Target, a helix-turn-helix type 11 domain-containing protein from Sphingomonadaceae: MLSEIERIFPTNCNNVKIDIAAIVLARKNRSALFNEQYFTNKFWDIILLLYSHEINDLPIDSSAIAKQLEMSRTSVLRYLTALVNDDIVCAYDLKEEDCFDLARDNLSLTRRGFENAGIIVEQTRKIFSTIPAI

Starting binder, a nanobody: QVQLQESGGGLVQAGGSLRLSCAASGRTESIYTMGWFRQAPGKEREFVAAVKLVADRTYNADSVKGRFTISRDNAKNTVSLQMNSLKPEDTAVYYCAAADRPSTDFSNFDYWGQGTQVTVSS

One side of the target site is helical, with acidic Glu54, basic Arg111 and hydrophobic Ile55 and Phe114, joined by the loop residue Asp57. The other side is a strand and loop running from Cys90 to Glu97, including Tyr92 and acidic Asp93. The binder's CDR1 and CDR2 loops face the helices, while CDR3 follows the strand and loop.

All structures and binding effects here are computed, and none has been measured. Numbering runs sequentially along each chain, without an antibody scheme. Each candidate is built on the current lead and compared with it.

## Position 31

What does swapping CDR1 isoleucine 31 to phenylalanine do? Computed binding goes down. Both residues hydrogen-bond to target Arg111 through the backbone, so the ring adds no contact. Binder Asn77 also loses its hydrogen bond to that arginine, suggesting that the extra bulk unsettles the local fit.

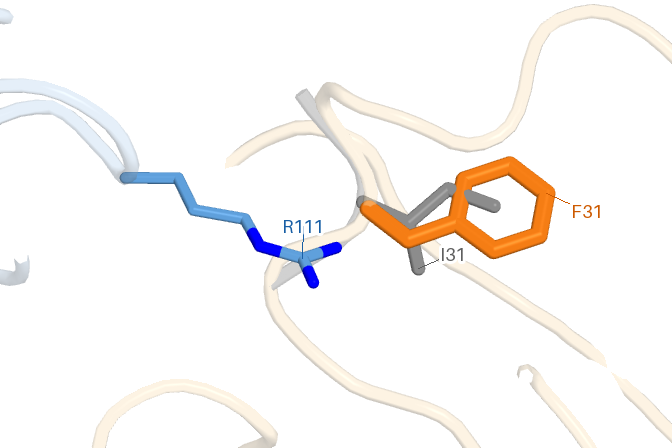
Isoleucine 31 (gray, the old side chain) to phenylalanine (orange, the new), with target Arg111 (blue). Throughout, dashed lines are the polar contacts of just the one model drawn; the text counts only contacts that most of the models share.

## Position 104

How does threonine 104 to lysine fare in CDR3? It underperforms in silico. Threonine only grazes target Asp57 and Tyr92, whereas lysine rests against Tyr92 and makes a backbone hydrogen bond to Asp93. Its charge finds no salt bridge, however, and binder Ser103 loses its backbone pairing with target Tyr92, which may outweigh the gains.

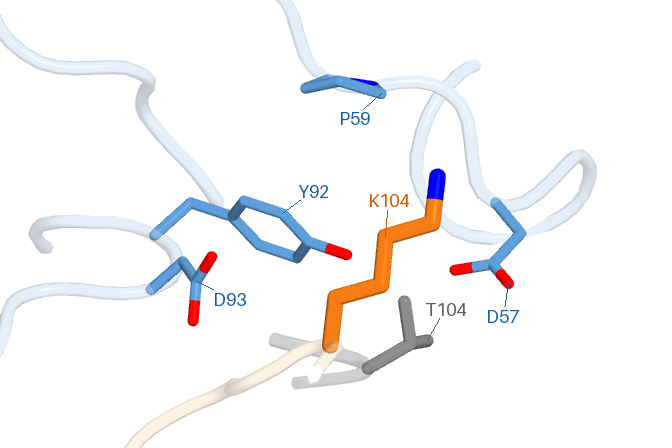
Threonine 104 to lysine, with target Asp57, Pro59, Tyr92 and Asp93.

## Positions 52 and 53

What if CDR2 takes lysine 52 to leucine together with leucine 53 to alanine? The pair is expected to reduce affinity sharply, and no reliable binding pose emerges. In the lead, Lys52 forms salt bridges with target Glu54 and Asp57, while Leu53 merely brushes target Arg111. Losing the charge is the likelier cause, though the swaps are not separated.

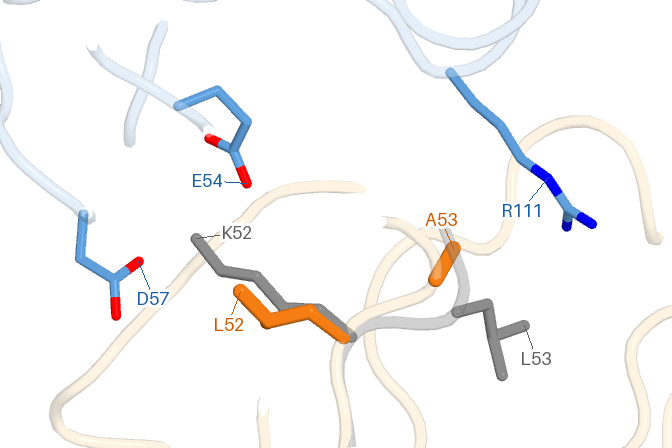
Lysine 52 to leucine and leucine 53 to alanine, laid onto the lead's pose, with target Glu54, Asp57 and Arg111.

## An aromatic at 57

What follows from CDR2 arginine 57 to tyrosine? The candidate comes out far behind in the prediction, with no dependable placement. Arginine lies against target Asp57, forms a salt bridge with it and hydrogen-bonds to the backbone of target Ile55. A neutral ring cannot supply that charge pairing, which probably matters in this acidic patch.

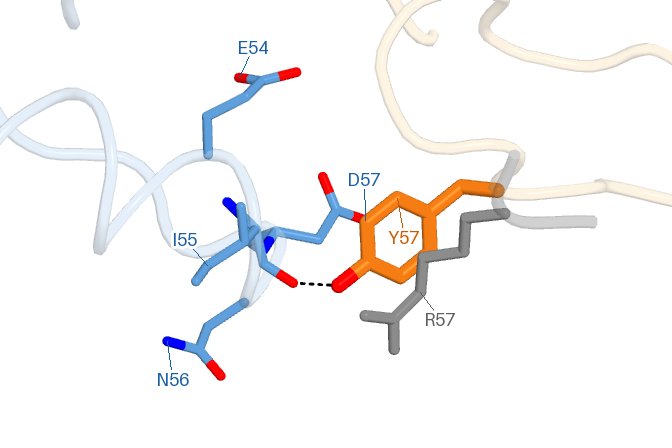
Arginine 57 to tyrosine, with target Glu54, Ile55, Asn56 and Asp57.

## Another base at 57

And arginine 57 to lysine? Computed binding falls, though less steeply than with tyrosine. Lysine keeps the packing and salt bridge with target Asp57 but drops the hydrogen bond to the target's Ile55 backbone, and CDR3 contacts shift too. Charge seems to do part of the job, with arginine's broad, hydrogen-bonding tip doing the rest.

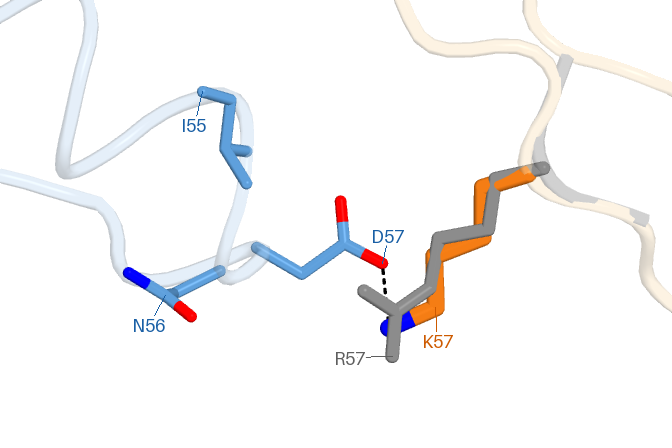
Arginine 57 to lysine, with target Ile55, Asn56 and Asp57.

## Position 103

What does CDR3 serine 103 to glycine change? Predicted binding stays about level, so the starting design remains the current lead. Glycine keeps the backbone pairing with target Tyr92 but gives up serine's packing on target Tyr92 and Asp93 and its hydrogen bond to Asp93. New packing by binder Lys52 and Tyr59 may compensate.

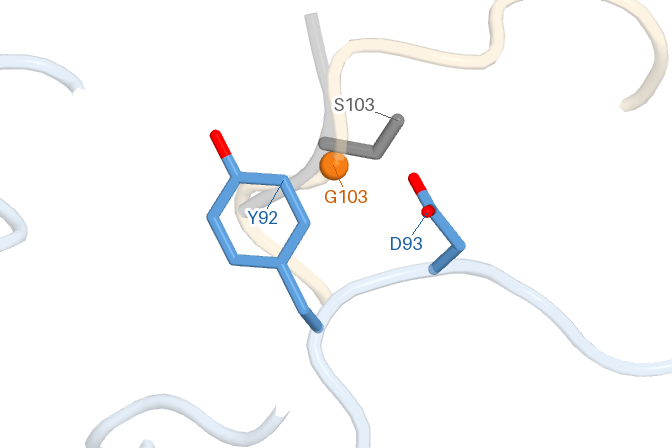
Serine 103 to glycine, with target Tyr92 and Asp93.

## Positions 105 and 108

How does CDR3 respond to aspartate 105 to asparagine plus asparagine 108 to serine? The candidate outperforms in silico and becomes the current lead, carrying both swaps forward.

Binder Asp105 places a negative charge near target Asp93. Neutral asparagine, similar in shape, instead packs against that aspartate and hydrogen-bonds to it. At binder position 108, asparagine hardly reaches target Lys95, whereas the shorter serine hydrogen-bonds to target Asp93 and the Leu94 backbone. Less repulsion and a closer polar fit are both plausible causes, and neither swap can be credited alone.

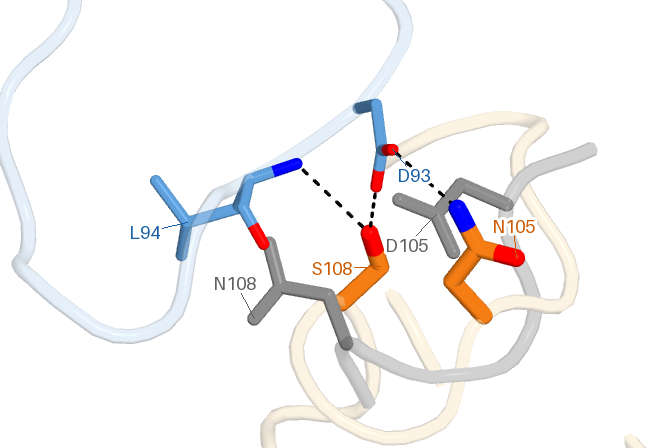
Aspartate 105 to asparagine and asparagine 108 to serine, with the old binder laid onto the new pose beside target Asp93 and Leu94.

## Position 103 beside Asn105 and Ser108

What does serine 103 to glycine do in this lead? It is expected to hurt badly, and the model finds no convincing pose. Serine makes the same contacts with target Tyr92 and Asp93 as before, so they do not explain the different result. The swap's effect appears to depend on the surrounding sequence.

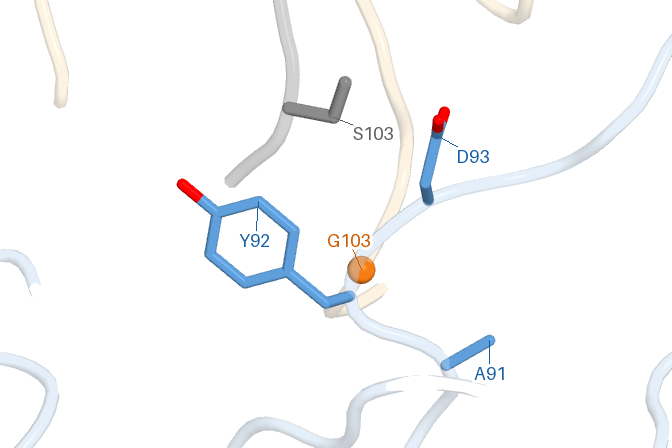
Serine 103 to glycine, laid onto the lead's pose, with target Ala91, Tyr92 and Asp93.

## Position 108

What about the binder's serine 108 to tryptophan? Computed binding drops steeply, leaving the pose uncertain. Serine fits close to target Asp93 and the Leu94 backbone, hydrogen-bonding to both. A large indole probably cannot reproduce that geometry and may crowd the target loop.

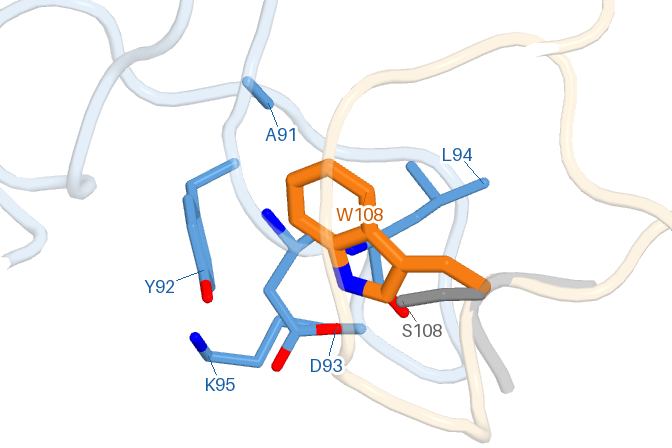
Serine 108 to tryptophan, laid onto the lead's pose, with target Ala91, Tyr92, Asp93, Leu94 and Lys95.

## Position 55

Where does CDR2 alanine 55 to leucine leave the design? It comes out ahead in the prediction and takes over as the current lead. Alanine makes no lasting contact, but leucine reaches target Glu54, Ile55 and Phe114. The longer nonpolar side chain likely helps by covering a largely hydrophobic patch while leaving the other contacts intact.

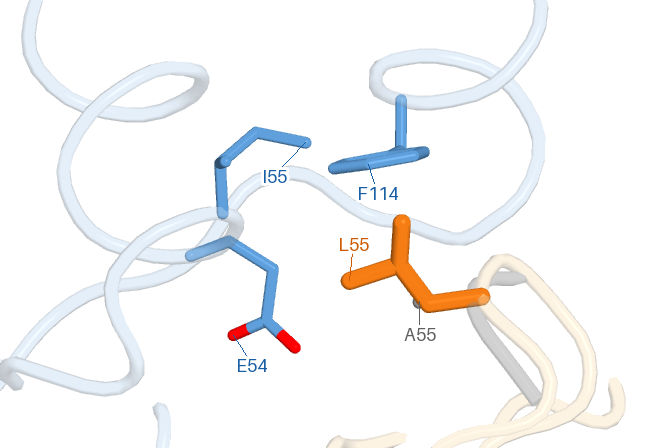
Alanine 55 to leucine, with target Glu54, Ile55 and Phe114.

## Position 103 with Leu55 present

With leucine in place, what comes of serine 103 to glycine? This time computed binding goes up, and Gly103 joins the current lead. The backbone pairing with target Tyr92 survives, while serine's other contacts disappear. Binder Lys52 gains a hydrogen bond to target Tyr92, and binder Asn105 gains a backbone hydrogen bond to target Asp93, although binder Arg101 and Ser107 lose hydrogen bonds.

Glycine may let CDR3 settle differently once Leu55 steadies CDR2. The contacts do not establish this, and the same swap has now been neutral, harmful and helpful in different predicted settings.

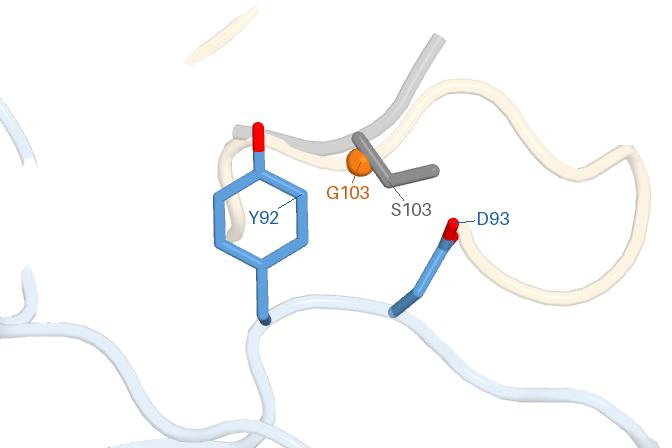
Serine 103 to glycine, with target Tyr92 and Asp93.

## Position 32

What is the effect of CDR1 tyrosine 32 to threonine? It is expected to reduce affinity greatly, and no clear pose remains. Tyrosine packs against target Glu54, Thr110 and Arg111 and hydrogen-bonds to Glu54. Threonine keeps a hydroxyl but presumably lacks the reach and flat surface to span these residues.

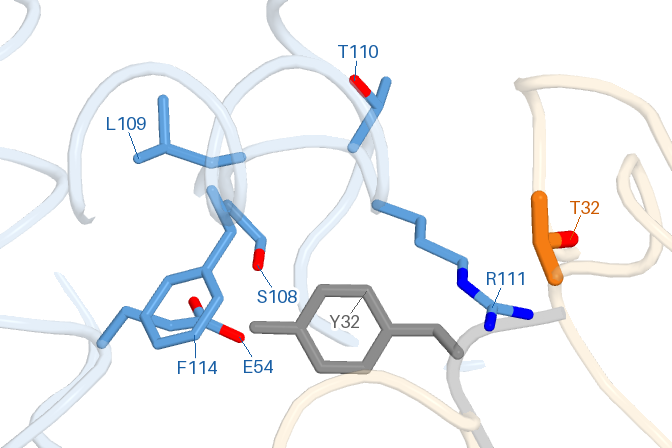
Tyrosine 32 to threonine, with target Glu54, Ser108, Leu109, Thr110, Arg111 and Phe114.

## Positions 55 and 103

What happens with leucine 55 to lysine alongside glycine 103 to lysine? The candidate underperforms severely in silico and cannot be placed reliably. One swap puts a charge where leucine meets target Glu54, Ile55 and Phe114. The other adds a long side chain where the binder's backbone pairs with target Tyr92. Either could disrupt the fit.

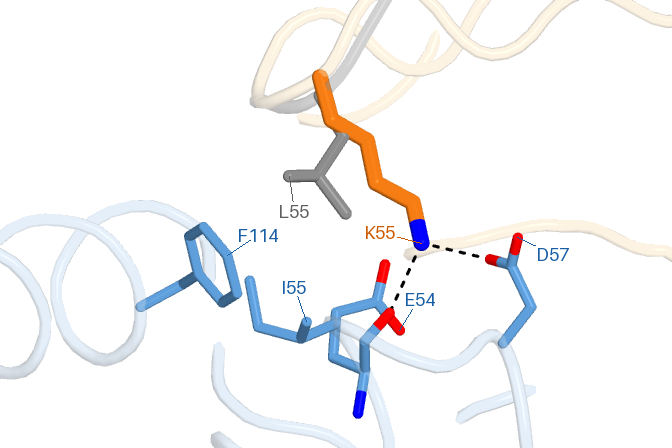
Leucine 55 to lysine, with target Glu54, Ile55, Asp57 and Phe114.

## Position 105

How does CDR3 asparagine 105 to isoleucine turn out? Computed binding goes far down, with no trustworthy pose. Asparagine nestles against target Asp93 and hydrogen-bonds to it through the backbone. Isoleucine could make that bond in principle, but its branched, nonpolar side chain probably suits the neighboring carboxylate poorly.

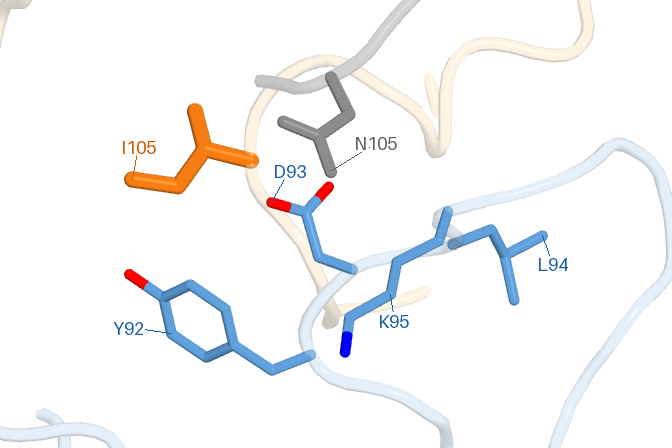
Asparagine 105 to isoleucine, laid onto the lead's pose, with target Tyr92, Asp93, Leu94 and Lys95.

## Position 52

What does CDR2 lysine 52 to tyrosine do by itself? It is expected to hurt greatly, and the prediction settles on no firm pose. In the lead, lysine packs against target Glu54, forms salt bridges with Glu54 and Asp57, and hydrogen-bonds to Tyr92. As with the earlier candidate carrying leucine here, the result suggests that this acidic pair favors a positive partner.

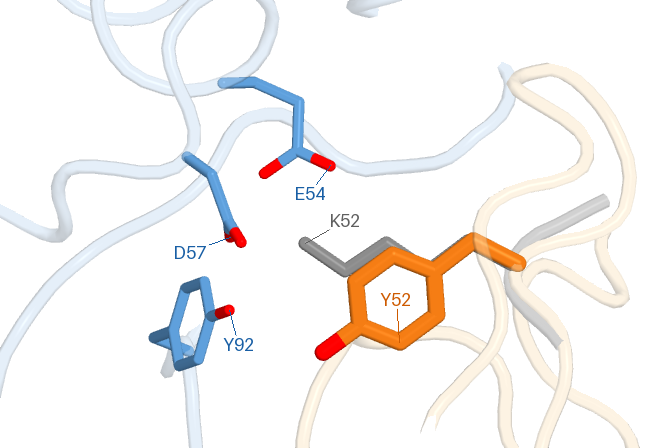
Lysine 52 to tyrosine, laid onto the lead's pose, with target Glu54, Asp57 and Tyr92.

## Positions 107 and 108

What results from serine 107 to glutamate with serine 108 to asparagine in CDR3? The pair lands well behind in the prediction. Binder Ser107 rests on target Leu94 and Glu96, whereas glutamate holds no stable contact, perhaps repelled by the acidic loop. Asparagine loses serine's hydrogen bonds to target Asp93 and Leu94 and only skims Leu94 and Glu96. Binder Asn105 also loses its backbone bond to target Asp93. Either swap may be responsible.

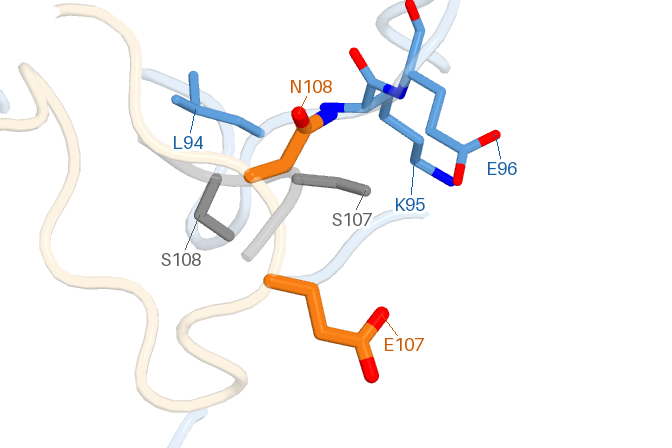
Serine 107 to glutamate and serine 108 to asparagine, with the old binder laid onto the new pose beside target Leu94, Lys95 and Glu96.

## The resulting design

The best design overall: QVQLQESGGGLVQAGGSLRLSCAASGRTESIYTMGWFRQAPGKEREFVAAVKLVLDRTYNADSVKGRFTISRDNAKNTVSLQMNSLKPEDTAVYYCAAADRPGTNFSSFDYWGQGTQVTVSS

It carries alanine 55 to leucine, serine 103 to glycine, aspartate 105 to asparagine and asparagine 108 to serine. Its computed binding is far above the starting design's, and its interface is predicted with confidence.

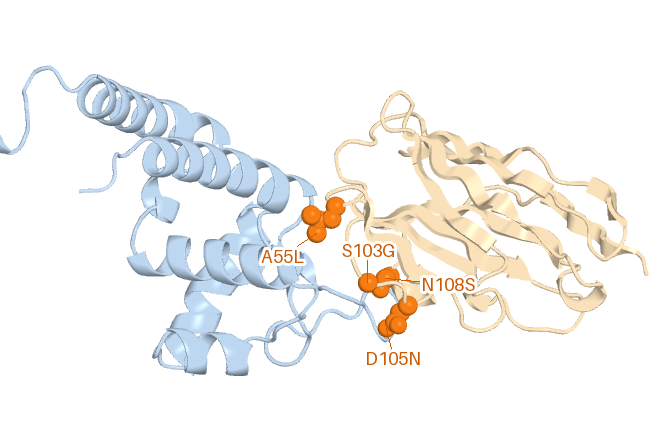
The whole final complex, with the target pale blue, the binder pale orange and the changed side chains as orange spheres.

## What this target wants

On the helical side, the predictions favor positive charge facing target Glu54 and Asp57, supplied by lysine at binder position 52 and arginine at 57. They also favor tyrosine at binder position 32, spanning target Glu54, Thr110 and Arg111, and nonpolar leucine at binder position 55, against target Ile55 and Phe114.

Along the target's Tyr92 to Glu96 stretch, they favor backbone pairing and compact, neutral binder side chains: asparagine at 105 and serine at 107 and 108. Glycine at binder position 103 is favored only once Leu55 accompanies Asn105 and Ser108.

The predictions argue against neutralizing binder positions 52 or 57, shrinking 32, enlarging 31, 104 or 108, and making 105 hydrophobic. More tentatively, since the evidence comes from paired swaps, they discourage lysine at binder positions 55 and 103, and acidic side chains near target Asp93 and Glu96.